Client: The target is bacterial small ribosomal subunit protein bS16.

Target sequence: MVVIRLARGGAKKRPFFNIVAADSRNRRDGRFIERVGYYNPVASGAEKGLVVNTERLAYWEQNGAQLSPTVARLVKQAAKAAA

Starting minibinder: ESEAEVAEMGGQMLKALFADESAKEAFAKLLNISIDDVDRLAERADELGLDRIVSLFEKMANSKEVKKVLTEKMGIDEKLAYIAYMELVDQARE

Consultant: Every structure and binding effect discussed here is computed, not measured.

Client: What does E87A/E94F do to the binder?

Consultant: It is predicted to be strongly deleterious. In the parent sequence, binder E87 hydrogen-bonds to the target's L6 backbone, S68 and T70, while E94 forms a salt bridge with target R27. Neither new side chain can make those polar interactions, and the mutant has no reliable bound pose. Either mutation could be responsible.

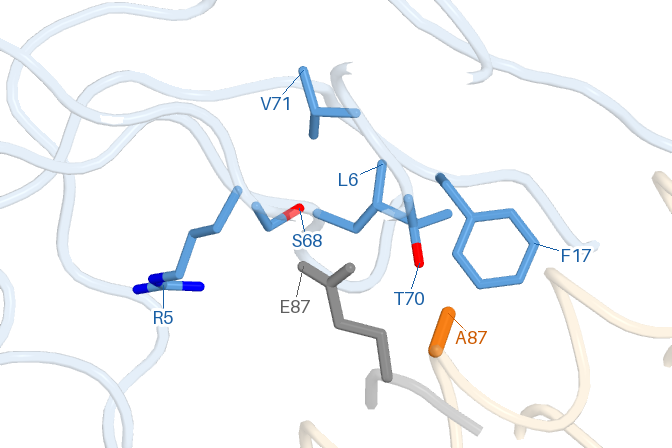
E87A is overlaid on the parent pose near target L6, S68 and T70, with the old side chain gray, the new one orange and target residues blue. Only one of the repeated predictions is pictured each time, with dashes for its possible hydrogen bonds; the discussion ignores those that don't recur across predictions.

Client: How about M9Y/Q91F?

Consultant: That gives a large predicted loss. Binder M9, in helix 1, lies against target R8, P15, F16 and F17, and Q91, in helix 6, hydrogen-bonds to the target's L6 backbone. The mutant cannot be placed with confidence. Tyrosine may fit less readily than flexible methionine, and phenylalanine lacks glutamine's hydrogen-bonding amide.

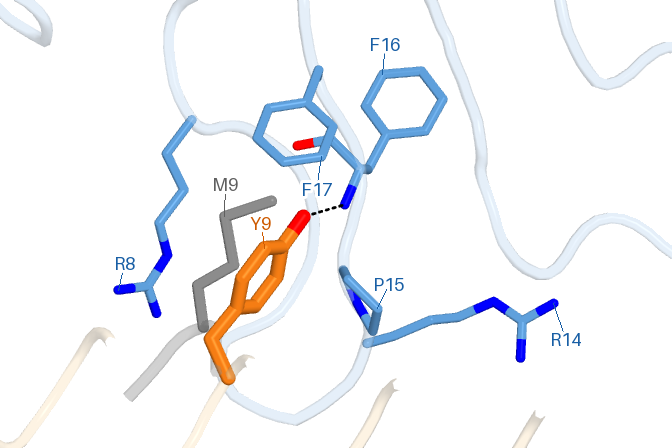
M9Y is shown with target R8, P15, F16 and F17.

Client: What happens with S55E/E94Q?

Consultant: This mutant is predicted to be neutral, so the parent sequence stays. Binder position 55, in helix 4, has no stable target contact with either residue. Q94 gives up the salt bridge and only grazes target R27, suggesting that this terminal charge pair contributes little.

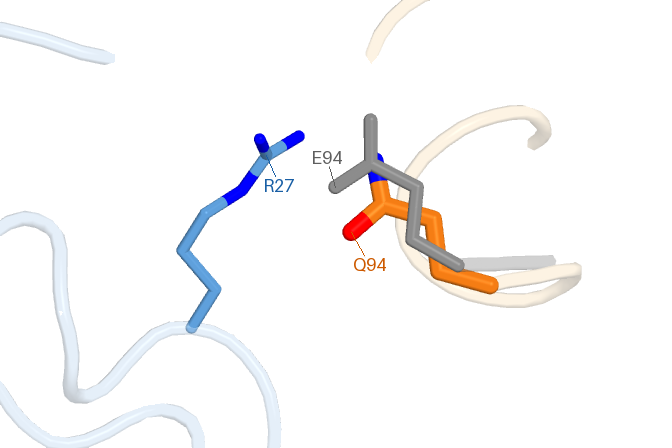
E94Q appears beside target R27.

Client: And L88F/E94F?

Consultant: A large loss is predicted. Binder L88, in helix 6, nestles against target L6, A7, R8 and F17, where a rigid ring may be too bulky. No dependable pose emerges to confirm that. The salt bridge to target R27 already looks dispensable, but F94 could carry a cost of its own.

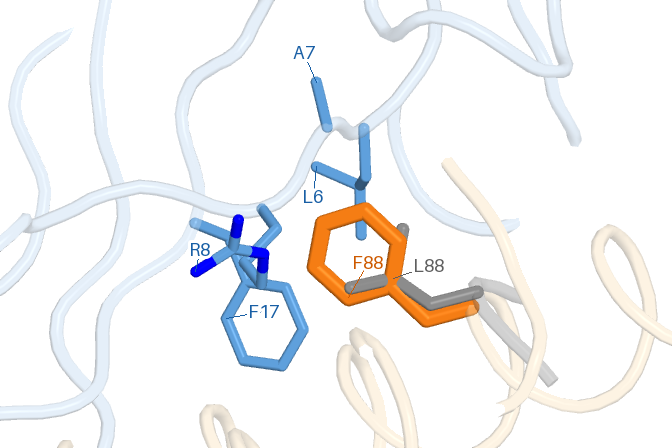
L88F is overlaid on the parent pose among target L6, A7, R8 and F17.

Client: What does M9K/L80M do?

Consultant: It is predicted to be highly deleterious. Lysine would bring a positive charge to the largely nonpolar patch beside target R8, and methionine replaces a branched leucine resting against target Y39, R73 and L74. The charge is a plausible culprit, but the binding mode is uncertain and the two effects cannot be separated.

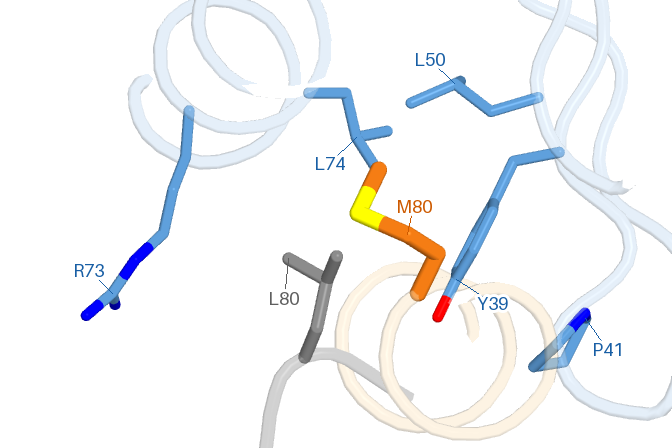
L80M is superimposed on the parent pose near target Y39, R73 and L74.

Client: How does E5Y/L88K fare?

Consultant: The predicted loss is large. Binder E5 lies against target R8, so tyrosine removes an acid from beside a positive group. K88 would put a charge where leucine covers target L6 and F17, and shielding a charge from water is costly. Both explanations are inferences, since the mutant lacks a trustworthy pose.

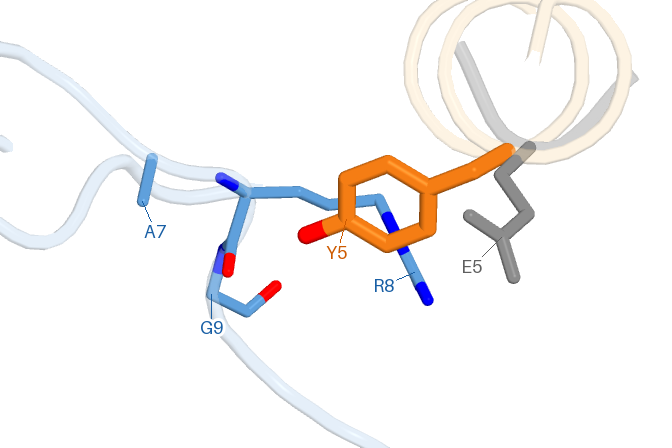
E5Y is laid onto the parent pose beside target A7, R8 and G9.

Client: What about M13F/K15E?

Consultant: This pair is predicted to be deleterious. Binder M13 touches target P15, and binder K15 sits near the like-charged target K13. Reversing that charge looks attractive, yet the mutant has no well-defined placement. The ring at position 13 might outweigh any benefit, though the contacts do not settle it.

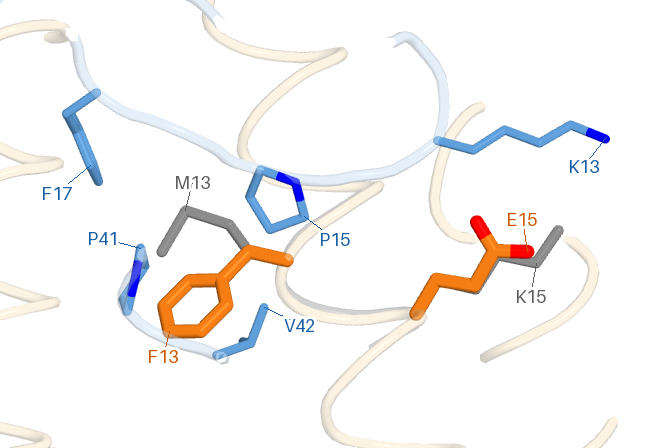
M13F/K15E is shown with target K13, P15, F17 and V42.

Client: What comes of E1S/I83D?

Consultant: A large gain is predicted, and this mutant becomes the parent sequence. Binder I83 rests against target T70 and R73, whereas D83 forms a salt bridge with R73. At the binder's N-terminus, E1 contacts target R8 and the backbones of R27 and R28; S1 hydrogen-bonds to target D29 through both side chain and backbone. Binder E87 loses its bond to target T70. An acid facing arginine and a small hydroxyl facing aspartate both make chemical sense, but neither mutation can take the credit alone.

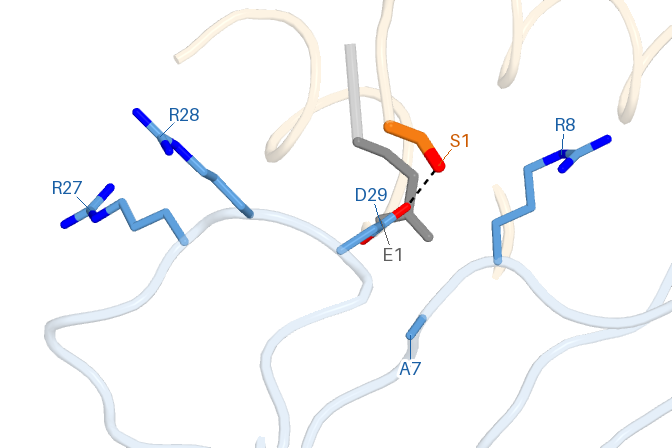
E1S is shown near target R8, R27, R28 and D29.

Client: How does L80Y/Y85S compare with that parent sequence?

Consultant: It is predicted to be much worse. Tyrosine adds bulk where binder L80 meets target Y39, R73 and L74, while serine removes the ring that lies against target F17 in the starting design. Crowding at one site and lost packing at the other are possible, but no convincing pose is available.

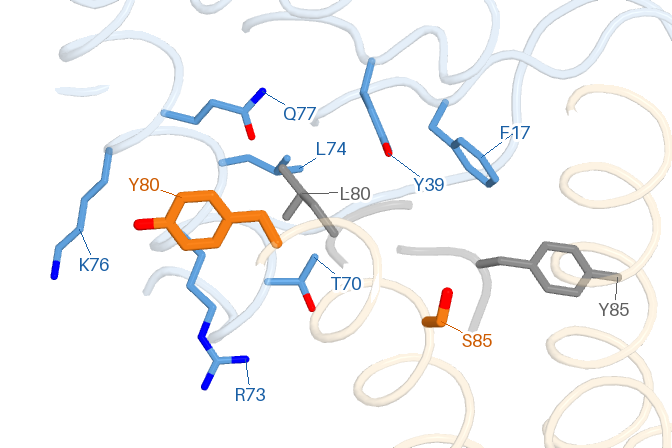
L80Y/Y85S appears with target F17, Y39, R73 and L74.

Client: And M9Y/L88F?

Consultant: This brings a large predicted loss. Both rings keep their predecessors' packing partners, and Y9 adds hydrogen bonds to the backbone of target F16 and F17. Binder E87 regains its bond to target T70, while Q91 loses its bond to the target's L6 backbone. These contacts hardly explain so large a loss. Perhaps the rings strain the fit around target R8 and F17, which both touch.

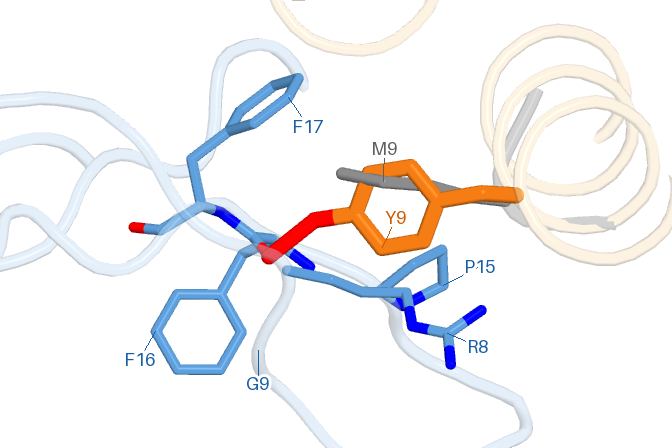
M9Y is drawn against target R8, P15, F16 and F17.

Client: What is the effect of S1A/K79Q?

Consultant: It is predicted to be deleterious. Binder A1 keeps the backbone hydrogen bond to target D29 and leans on R8, but has no hydroxyl for the second bond to D29. Q79 removes a positive charge near target R73, which would ordinarily help. The missing hydroxyl is therefore the likelier cause, though it is not isolated.

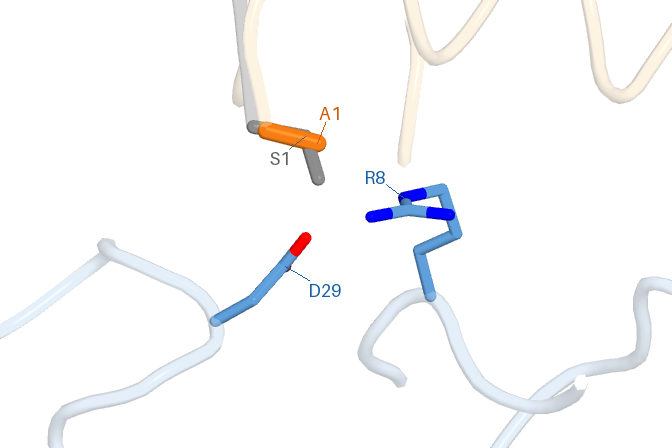
S1A is shown beside target R8 and D29.

Client: What about M13A/D77H?

Consultant: The prediction is a loss. Binder A13 still touches target P15, and loop position 77 only brushes target Y39 and Q77 before and after. Binder L80 trades target Y39 for Q77, and E87 regains its bond to target T70. Alanine's smaller surface or the altered leucine packing may matter, but neither is a clear explanation.

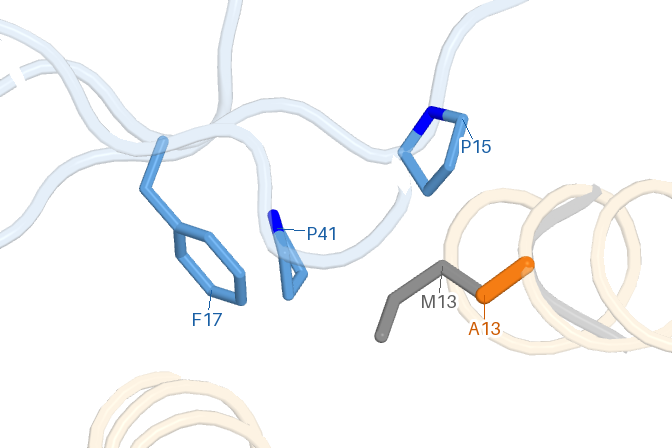
M13A appears with target P15, F17 and P41.

Client: How does S1T/A84F do?

Consultant: It is predicted to be severely deleterious. Binder A84 sits against target F17 and Y39, where its methyl group probably lets helix 6 approach closely. Phenylalanine could obstruct that approach, whereas T1 at least retains a hydroxyl. With no reliable pose, this remains an inference.

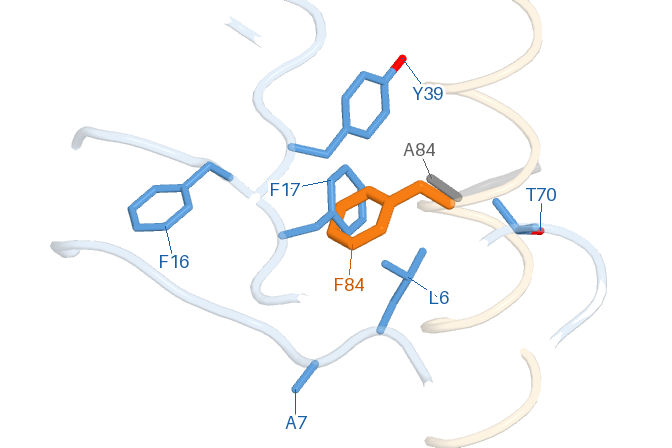
A84F is overlaid on the parent pose near target L6, F17, Y39 and T70.

Client: And K79E/Y85F?

Consultant: The predicted effect is neutral, and neither mutation is kept. Binder E79 removes the like-charge pairing with target R73 but scarcely reaches that arginine. F85 has only slight contact with target F17, where tyrosine packs more fully. Both effects may be small, or they may cancel.

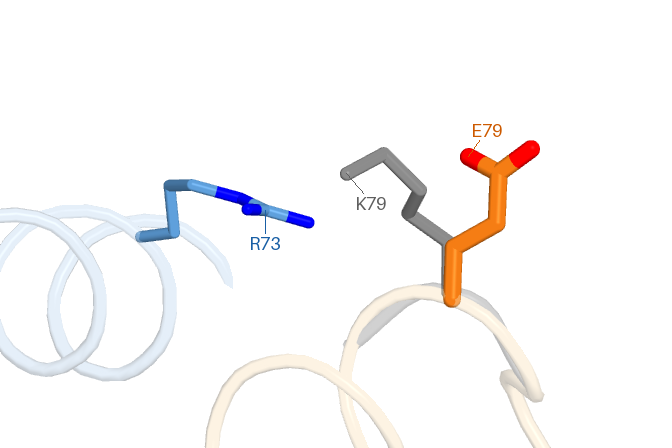
K79E is shown next to target R73.

Client: What does E87Q/E94D give?

Consultant: It gives a predicted loss. Binder E87 hydrogen-bonds to the target's L6 backbone and S68, but Q87 merely skims that site. Binder L88 and Q91 also lose their contacts with target L6. A salt bridge from D94 to target R27 and packing of binder I76 on target V42 do not compensate. The carboxylate at 87 may help seat this whole stretch of helix.

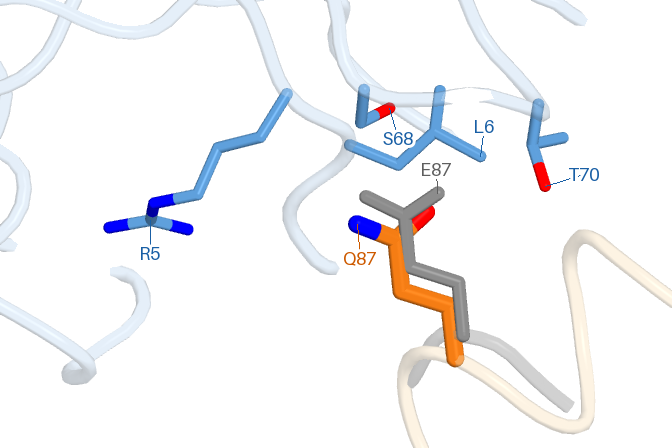
E87Q is drawn with target R5, L6, S68 and T70.

Client: How about A84I/L88K?

Consultant: This mutant is predicted to be strongly deleterious. Binder I84 keeps target Y39 but leaves F17 for T70 and L74. K88 retains only F17 among leucine's target partners and sits near the positive R28. The binder shifts, gaining contacts around target V42 and G45 while losing those from M9 to target F16, Q12 to target P15 and E87 to the target's L6 backbone. Added bulk and charge together seem to displace it.

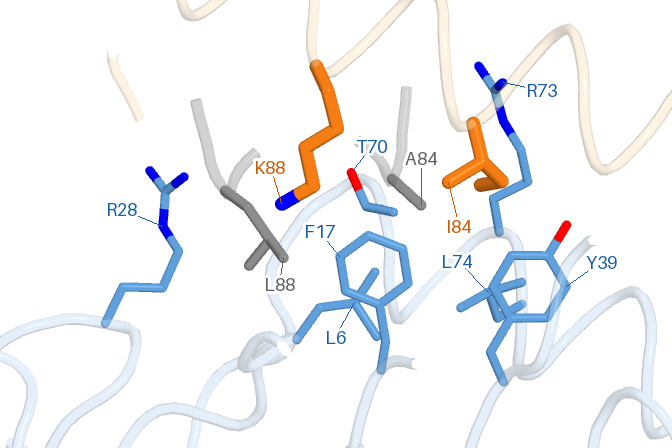
A84I/L88K is shown among target F17, R28, Y39, T70 and L74.

Client: What happens with E78I/E94Q?

Consultant: It is predicted to be beneficial, and both mutations join the parent sequence. Binder position 78, in helix 6, makes no lasting target contact either way. E94 has none in this background, and Q94 only grazes target R27. Binder I76 gains packing against target V42, but that also occurs in mutants with predicted losses, so the contacts leave the gain unexplained.

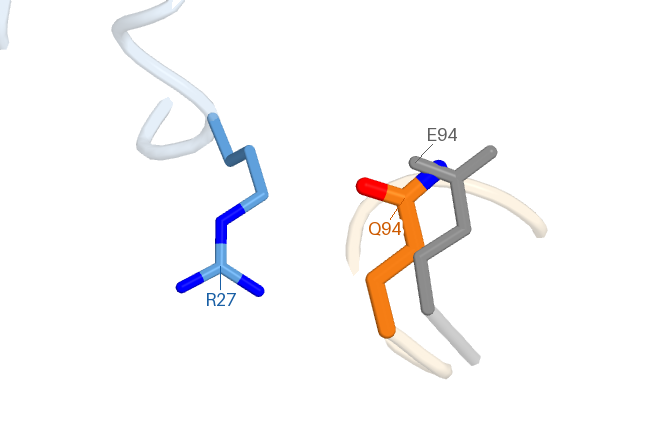
E94Q is drawn near target R27.

Client: And A84I/E87D?

Consultant: A large loss is predicted. Binder I84 again leaves target F17, now touching Y39, T70, R73 and L74. The shorter D87 abandons the target's L6 backbone and S68 for a hydrogen bond to T70 and a salt bridge with R73. Contacts also rearrange at the binder's N-terminus, where S1 loses its bond to target R8 and its backbone bond to D29. New charge pairs apparently cannot replace the original fit.

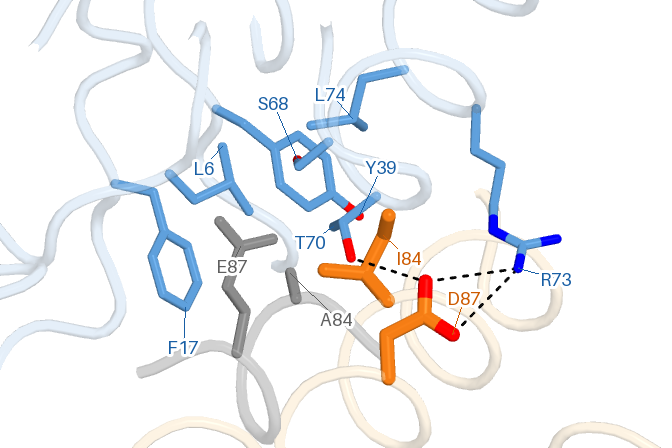
A84I/E87D appears with target L6, F17, Y39, S68, T70 and R73.

Client: Which sequence is best overall?

Consultant: The one carrying E1S/E78I/I83D/E94Q, which has a large predicted gain over the start and a confidently modelled interface.

Final sequence: SSEAEVAEMGGQMLKALFADESAKEAFAKLLNISIDDVDRLAERADELGLDRIVSLFEKMANSKEVKKVLTEKMGIDIKLAYDAYMELVDQARQ

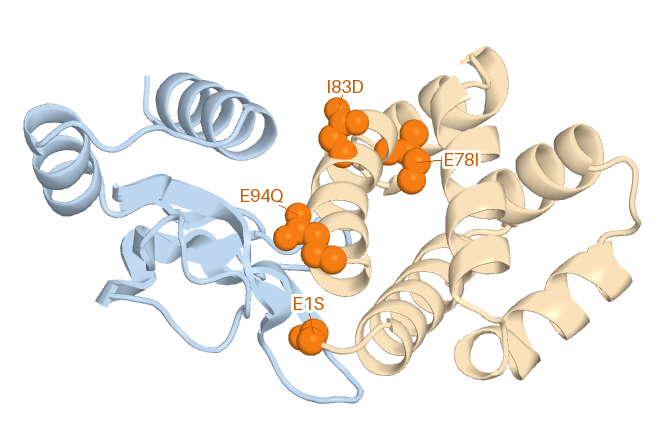
The whole final complex shows the target in pale blue and the binder in pale orange, with side chains that differ from the start as orange spheres.

Client: What does this target want from a binder?

Consultant: The predictions favor a snug nonpolar center built from binder helices 1 and 6. Flexible M9 covers target R8, P15, F16 and F17, small A84 meets target F17 and Y39, and aliphatic L88 fits against target L6, A7, R8 and F17. Binder L80 extends this surface to target L74, while M13 adds packing and A16, L17 and I76 gather around target V42.

Around that center, they favor polar groups with suitable reach: glutamate at binder position 87 for the target's L6 backbone and S68, glutamine at 91 for the same backbone, aspartate at 83 for target R73, and serine at 1 for target D29. Binder E5 and E8 complement target R8 and K12, whereas a salt bridge from position 94 appears unnecessary.

The predictions disfavor mutants with aromatic rings or lysine at binder positions 9 and 88, larger residues at 84, or replacements for L80 or E87, even conservative ones. Because the mutations come in pairs, each single-position preference is an inference, best supported where several mutants agree.